The target is coenzyme PQQ synthesis protein C from Coxiella burnetii.

Target sequence: MKQKITNHFTSPTMMEPLVDTTSTADDFFEKLEKETIEIVMETPLIYQFDRLNDKQLQIFAQQFYYYGYHFPRFLGIIIWRSFDDKIRSSVASNLIDELGIISSENIDPEQSHINVFIQFAKAVGLNEADLKNSCPRDYTRETLNKIENLLVHAPFMEAMGCMSPGLENALSHYSYNIYKGLQNQHRFTEESLYHFKLHSVLDKEHGNNLKQSLLPHLKESKINRELLRKGALTAAKAQRDFFNGLQKDFSLL

Starting binder sequence: MTREEAREKVAELMDEVFELAHDFYDIYFYASPDEVTPEEKEEARKISKSYISILKKLLILLNAL

All structures and binding effects described here are predicted by computation, and none has been measured.

The first trial makes the mutation K56I in the binder's second helix, where the lysine only grazes the target's L202 and E205. Predicted affinity is lower, and the variant cannot be placed on the target with confidence. Such light contact explains little, though losing a positive charge near E205 may contribute. The starting design remains the parent sequence.

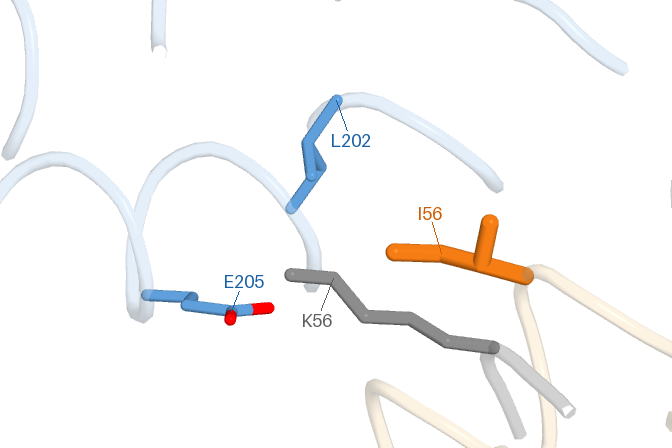
K56I beside the target's L202 and E205, with the old side chain in gray, the new one in orange and target residues in blue. Each close-up shows one of several predicted models, with close polar atoms joined by dashes; the discussion ignores those that don't recur across predictions.

In the first helix, H22Q replaces a histidine that rests against the target's Y176. Computed binding is about the same, and the parent sequence stays. The variant's placement is uncertain, but glutamine, polar and similar in reach, may be a fair substitute for histidine.

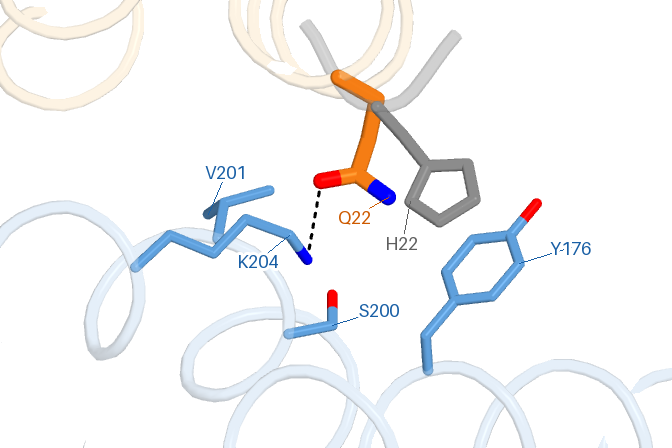
H22Q with the target's Y176, S200, V201 and K204.

Y25R changes a binder tyrosine that lies against the target's K204. The modelled interaction gets weaker, and no reliable pose emerges. An aromatic ring can cover the hydrocarbon stem of a lysine, whereas arginine brings a like charge, which probably suits this spot less well.

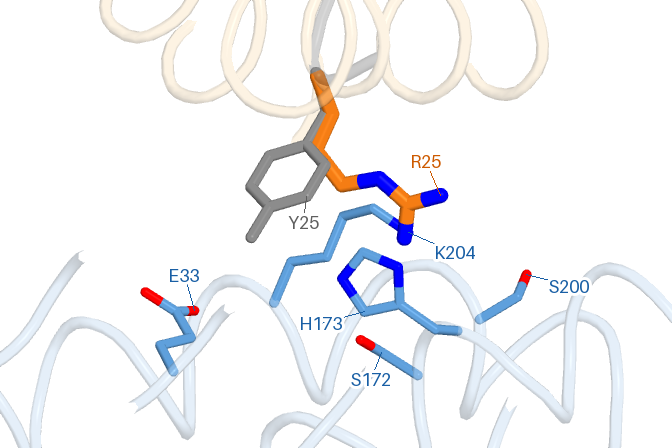
Y25R, with the variant laid onto the earlier design's pose, shown with the target's E33, S172, H173, S200 and K204.

The binder's F18, in the first helix, sits among Y176, Y179, K197 and V201 of the target. With the mutation F18L, predicted affinity decreases and the binding geometry is left in doubt. Leucine is still hydrophobic, but it is likely too small to fill a site lined with tyrosine rings.

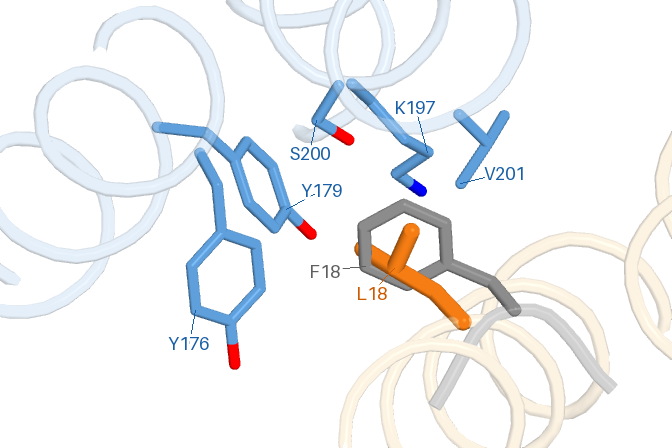
F18L among the target's Y176, Y179, K197, S200 and V201.

The next trial, F18D, puts aspartate in place of the same ring. Computed binding goes down, again without a trustworthy pose. Although the target's K197 could offer a charge partner, a short carboxylate probably gives up the packing and is costly to remove from water. Phenylalanine stays in the parent sequence.

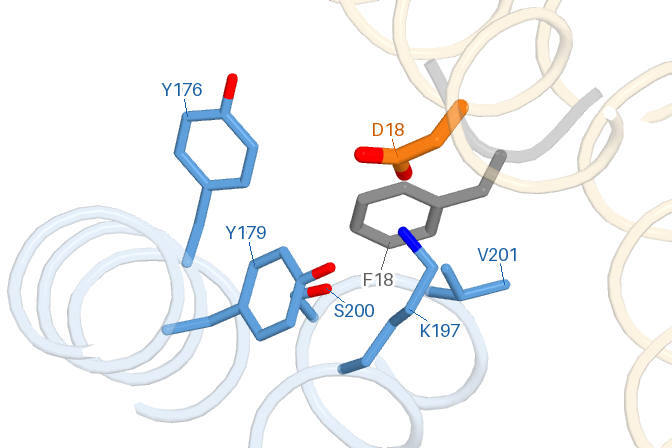
F18D among the target's Y176, Y179, K197, S200 and V201.

H22E returns to the histidine beside the target's Y176. Predicted affinity is lower, and the variant has no well-defined position on the target. Glutamate has nearly the shape of the tolerated glutamine, so its negative charge is the likely difficulty.

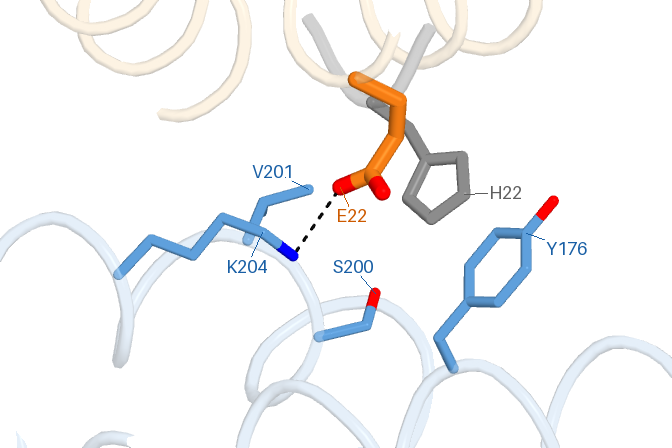
H22E with the target's Y176, S200, V201 and K204.

F18W exchanges the phenylalanine among the target's Y176, Y179, K197 and V201 for tryptophan. The modelled interaction gets stronger. W18 keeps those neighbors and adds hydrogen bonds to S200 and the backbone of K197, while the binder's H22 gains a hydrogen bond to S200 and packing against S200 and V201. Taken with leucine and aspartate, this suggests a site that favors a large aromatic group and can use the indole's hydrogen-bond donor. F18W enters the parent sequence.

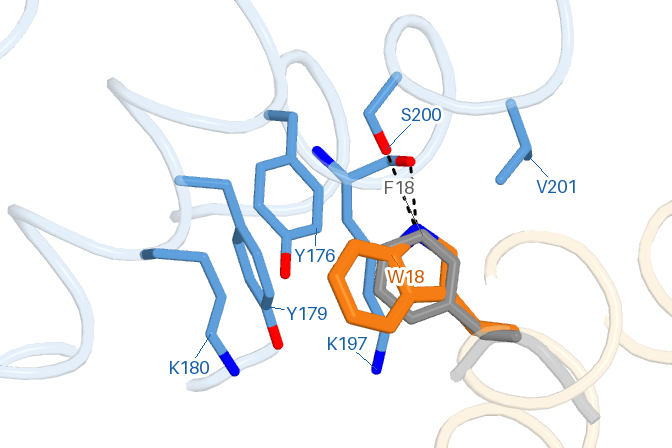
F18W among the target's Y176, Y179, K180, K197, S200 and V201.

Near the end of the second helix, N63E alters an asparagine that touches the target's Q111 and hydrogen-bonds to it. Predicted affinity decreases, and the pose becomes unreliable. Glutamate is longer and lacks the amide's donor group, so it may pair poorly with Q111, and the target's nearby D108 could repel it.

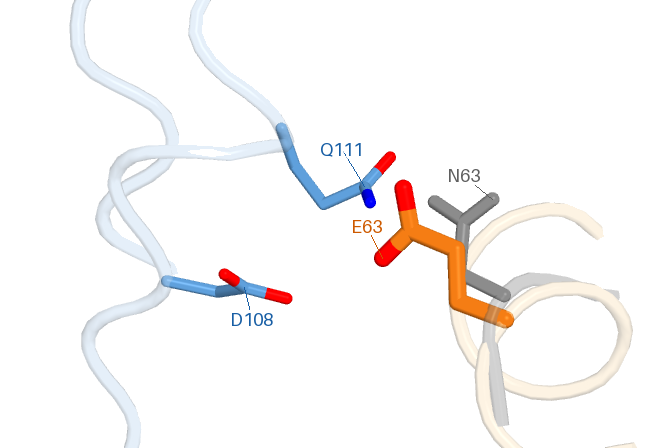
N63E, with the variant laid onto the earlier design's pose, shown with the target's D108 and Q111.

H22S shortens the histidine, which now contacts the target's Y176, S200 and V201 and hydrogen-bonds to S200. Computed binding goes down sharply, with no dependable placement of the binder. Serine can form hydrogen bonds, but it is probably too short to reach these partners or fill the space between them.

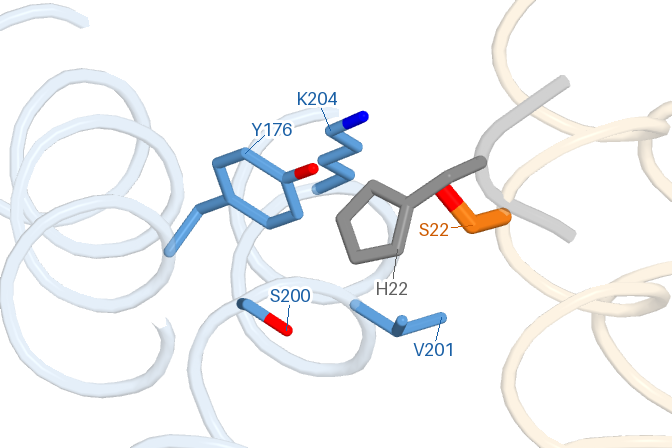
H22S with the target's Y176, S200, V201 and K204.

In the second helix, I52 lies against the target's V201 and E205, and the mutation I52Q makes it polar. The modelled interaction gets weaker, and how the variant would sit is unclear. An amide is likely a poorer partner than isoleucine for the nonpolar side chain of V201.

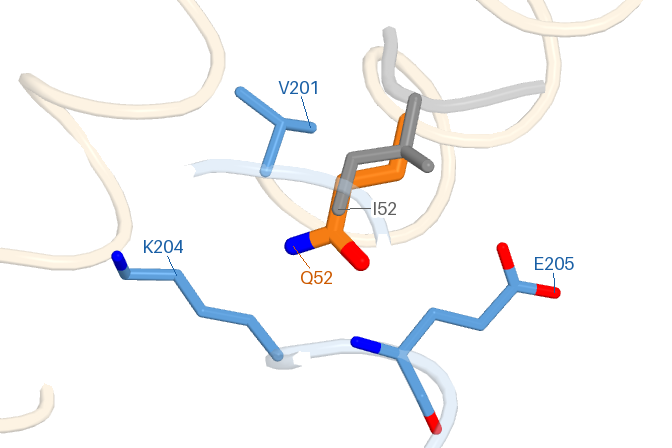
I52Q with the target's V201, K204 and E205.

H22N places asparagine where histidine meets the target's Y176, S200 and V201. Predicted affinity is essentially unchanged. N22 keeps the Y176 contact, loses those with S200 and V201, and hydrogen-bonds to K204. Elsewhere, the binder's K41 forms a salt bridge with the target's E30, and I52 touches the target's L202. These gains may offset the losses. Position 22 seems to accept neutral polar side chains with enough reach, and the parent sequence keeps histidine.

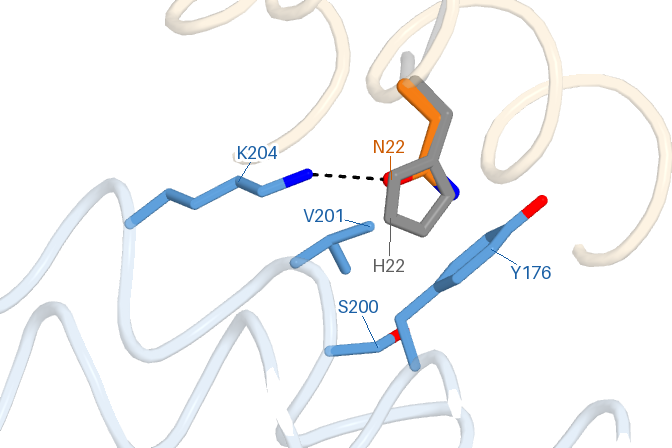
H22N with the target's Y176, S200, V201 and K204.

L59Y changes a leucine in the second helix that rests on the target's L198. Predicted affinity is much higher. The binder shifts its pose, and Y59 lies against the target's Q111 and Y194. In the first helix, Y25 now touches and hydrogen-bonds to the target's E205, and D26 forms a salt bridge with K204. W18 loses contact with the target's V201, as does F29 with E33 and K34. The gain plausibly comes from both the broader aromatic surface and the new polar pairings that accompany the shift. L59Y joins F18W in the parent sequence.

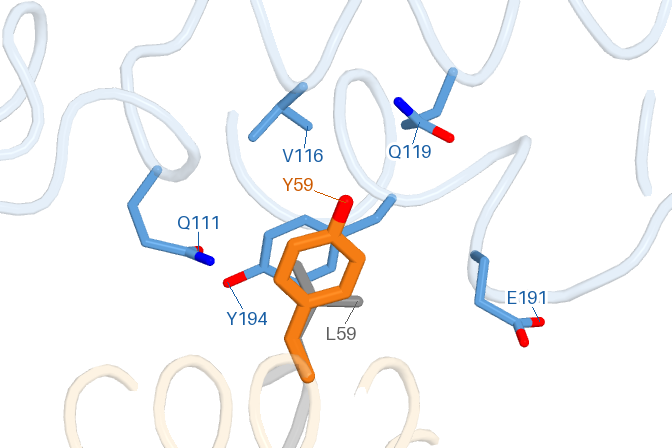
L59Y, with the old binder laid onto the new pose, shown with the target's Q111, V116, Q119, E191 and Y194.

The adjacent binder residue, I60, touches the target's Q111. The mutation I60K leaves computed binding about level. K60 makes a salt bridge with the target's D108, and the binder's K56 gains a hydrogen bond to Q111 involving the backbone. Water competes with such pairings, so they may only repay the lost packing. The mutation is not carried forward.

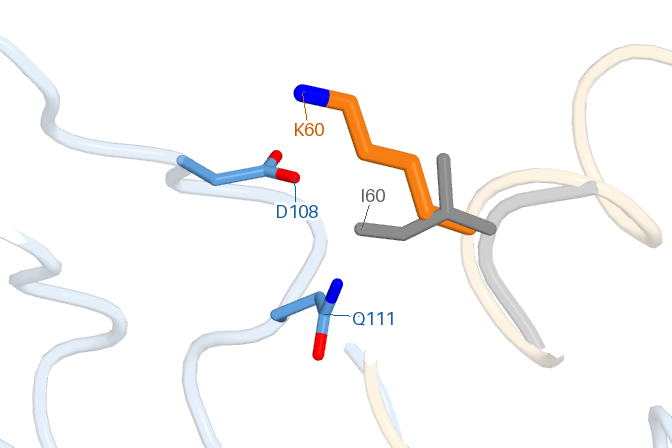
I60K with the target's D108 and Q111.

F29L acts on a first-helix phenylalanine that, in the shifted pose, leans on the target's K204. Predicted affinity increases greatly. L29 touches the same lysine, and farther away the binder's Y59 gains contact with the target's E191. The smaller side chain may let the helices settle more closely, but the contacts alone do not explain so large a change. F29L is added to the parent sequence.

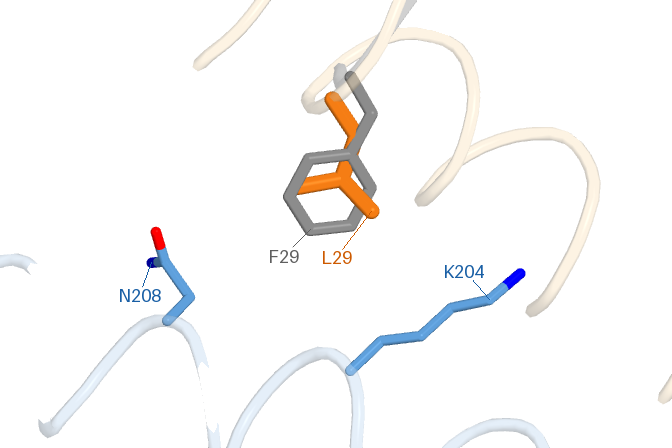
F29L with the target's K204 and N208.

R45G removes a second-helix arginine that forms a salt bridge with the target's E205. The modelled interaction gets much weaker. G45 makes no lasting contact with the target, and the binder's Y25 gives up its hydrogen bond to E205, instead touching and hydrogen-bonding to N208. Losing these links to E205 is a likely cause, although glycine also tends to destabilize a helix, and the trial cannot separate the two effects. The arginine is retained.

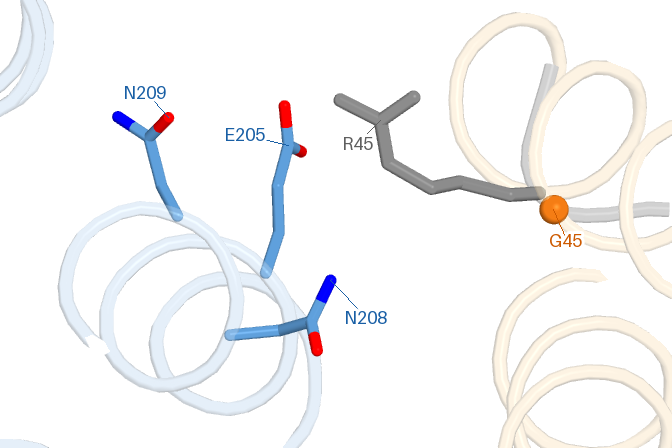
R45G with the target's E205, N208 and N209.

I60L swaps the isoleucine against the target's Q111 for its isomer. Computed binding barely moves. L60 makes the same contact, and since lysine is also tolerated, this position appears to depend little on the exact side chain. The parent sequence keeps isoleucine.

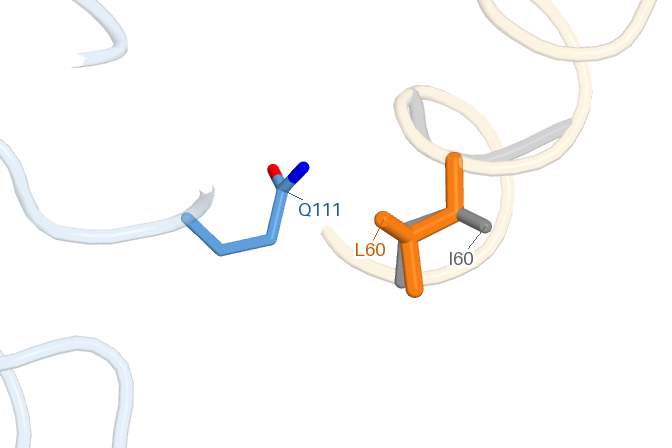
I60L with the target's Q111.

The best design carries F18W, F29L and L59Y. Its predicted affinity is far higher than that of the starting design, and its interface is modelled with confidence.

Final binder sequence: MTREEAREKVAELMDEVWELAHDFYDIYLYASPDEVTPEEKEEARKISKSYISILKKLYILLNAL

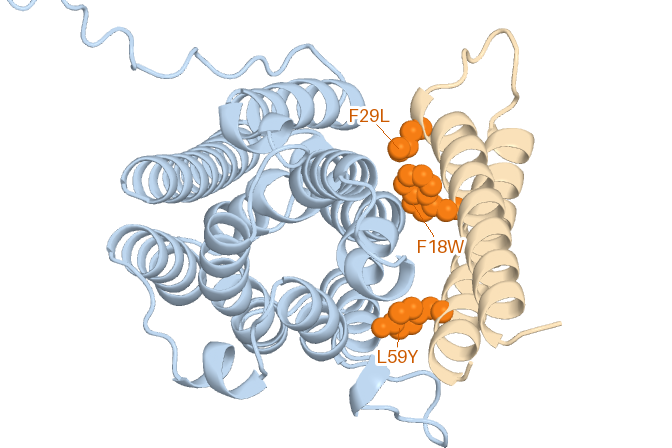
The final complex, with the target in pale blue, the binder in pale orange and the side chains that differ from the start as orange spheres.

Against this target, the predictions favor a large aromatic side chain on each of the binder's two helices. Tryptophan at position 18 fits against the target's Y176, Y179 and K197 and hydrogen-bonds to S200 and the K197 backbone. Tyrosine at 59 lies against Q111, V116, E191 and Y194. Position 52 favors a hydrophobic residue facing V201 and L202. Bulk is not preferred everywhere, since leucine outperforms phenylalanine at 29, beside K204.

Around this packing, the predictions favor polar groups matched to the target's charges. The binder's R45 and K49 pair with E205, Y25 hydrogen-bonds to it, D26 pairs with K204, and K56 with D97, although the roles of K49 and D26 are untested by mutation. Position 22 suits histidine, with glutamine and asparagine about equal to it in the earlier designs where they are tried, and position 60 accepts isoleucine, leucine or lysine. The predictions count against smaller or acidic residues at 18, serine or glutamate at 22, arginine at 25, glycine at 45, glutamine at 52 and, on evidence from before the pose shifts, isoleucine at 56 and glutamate at 63.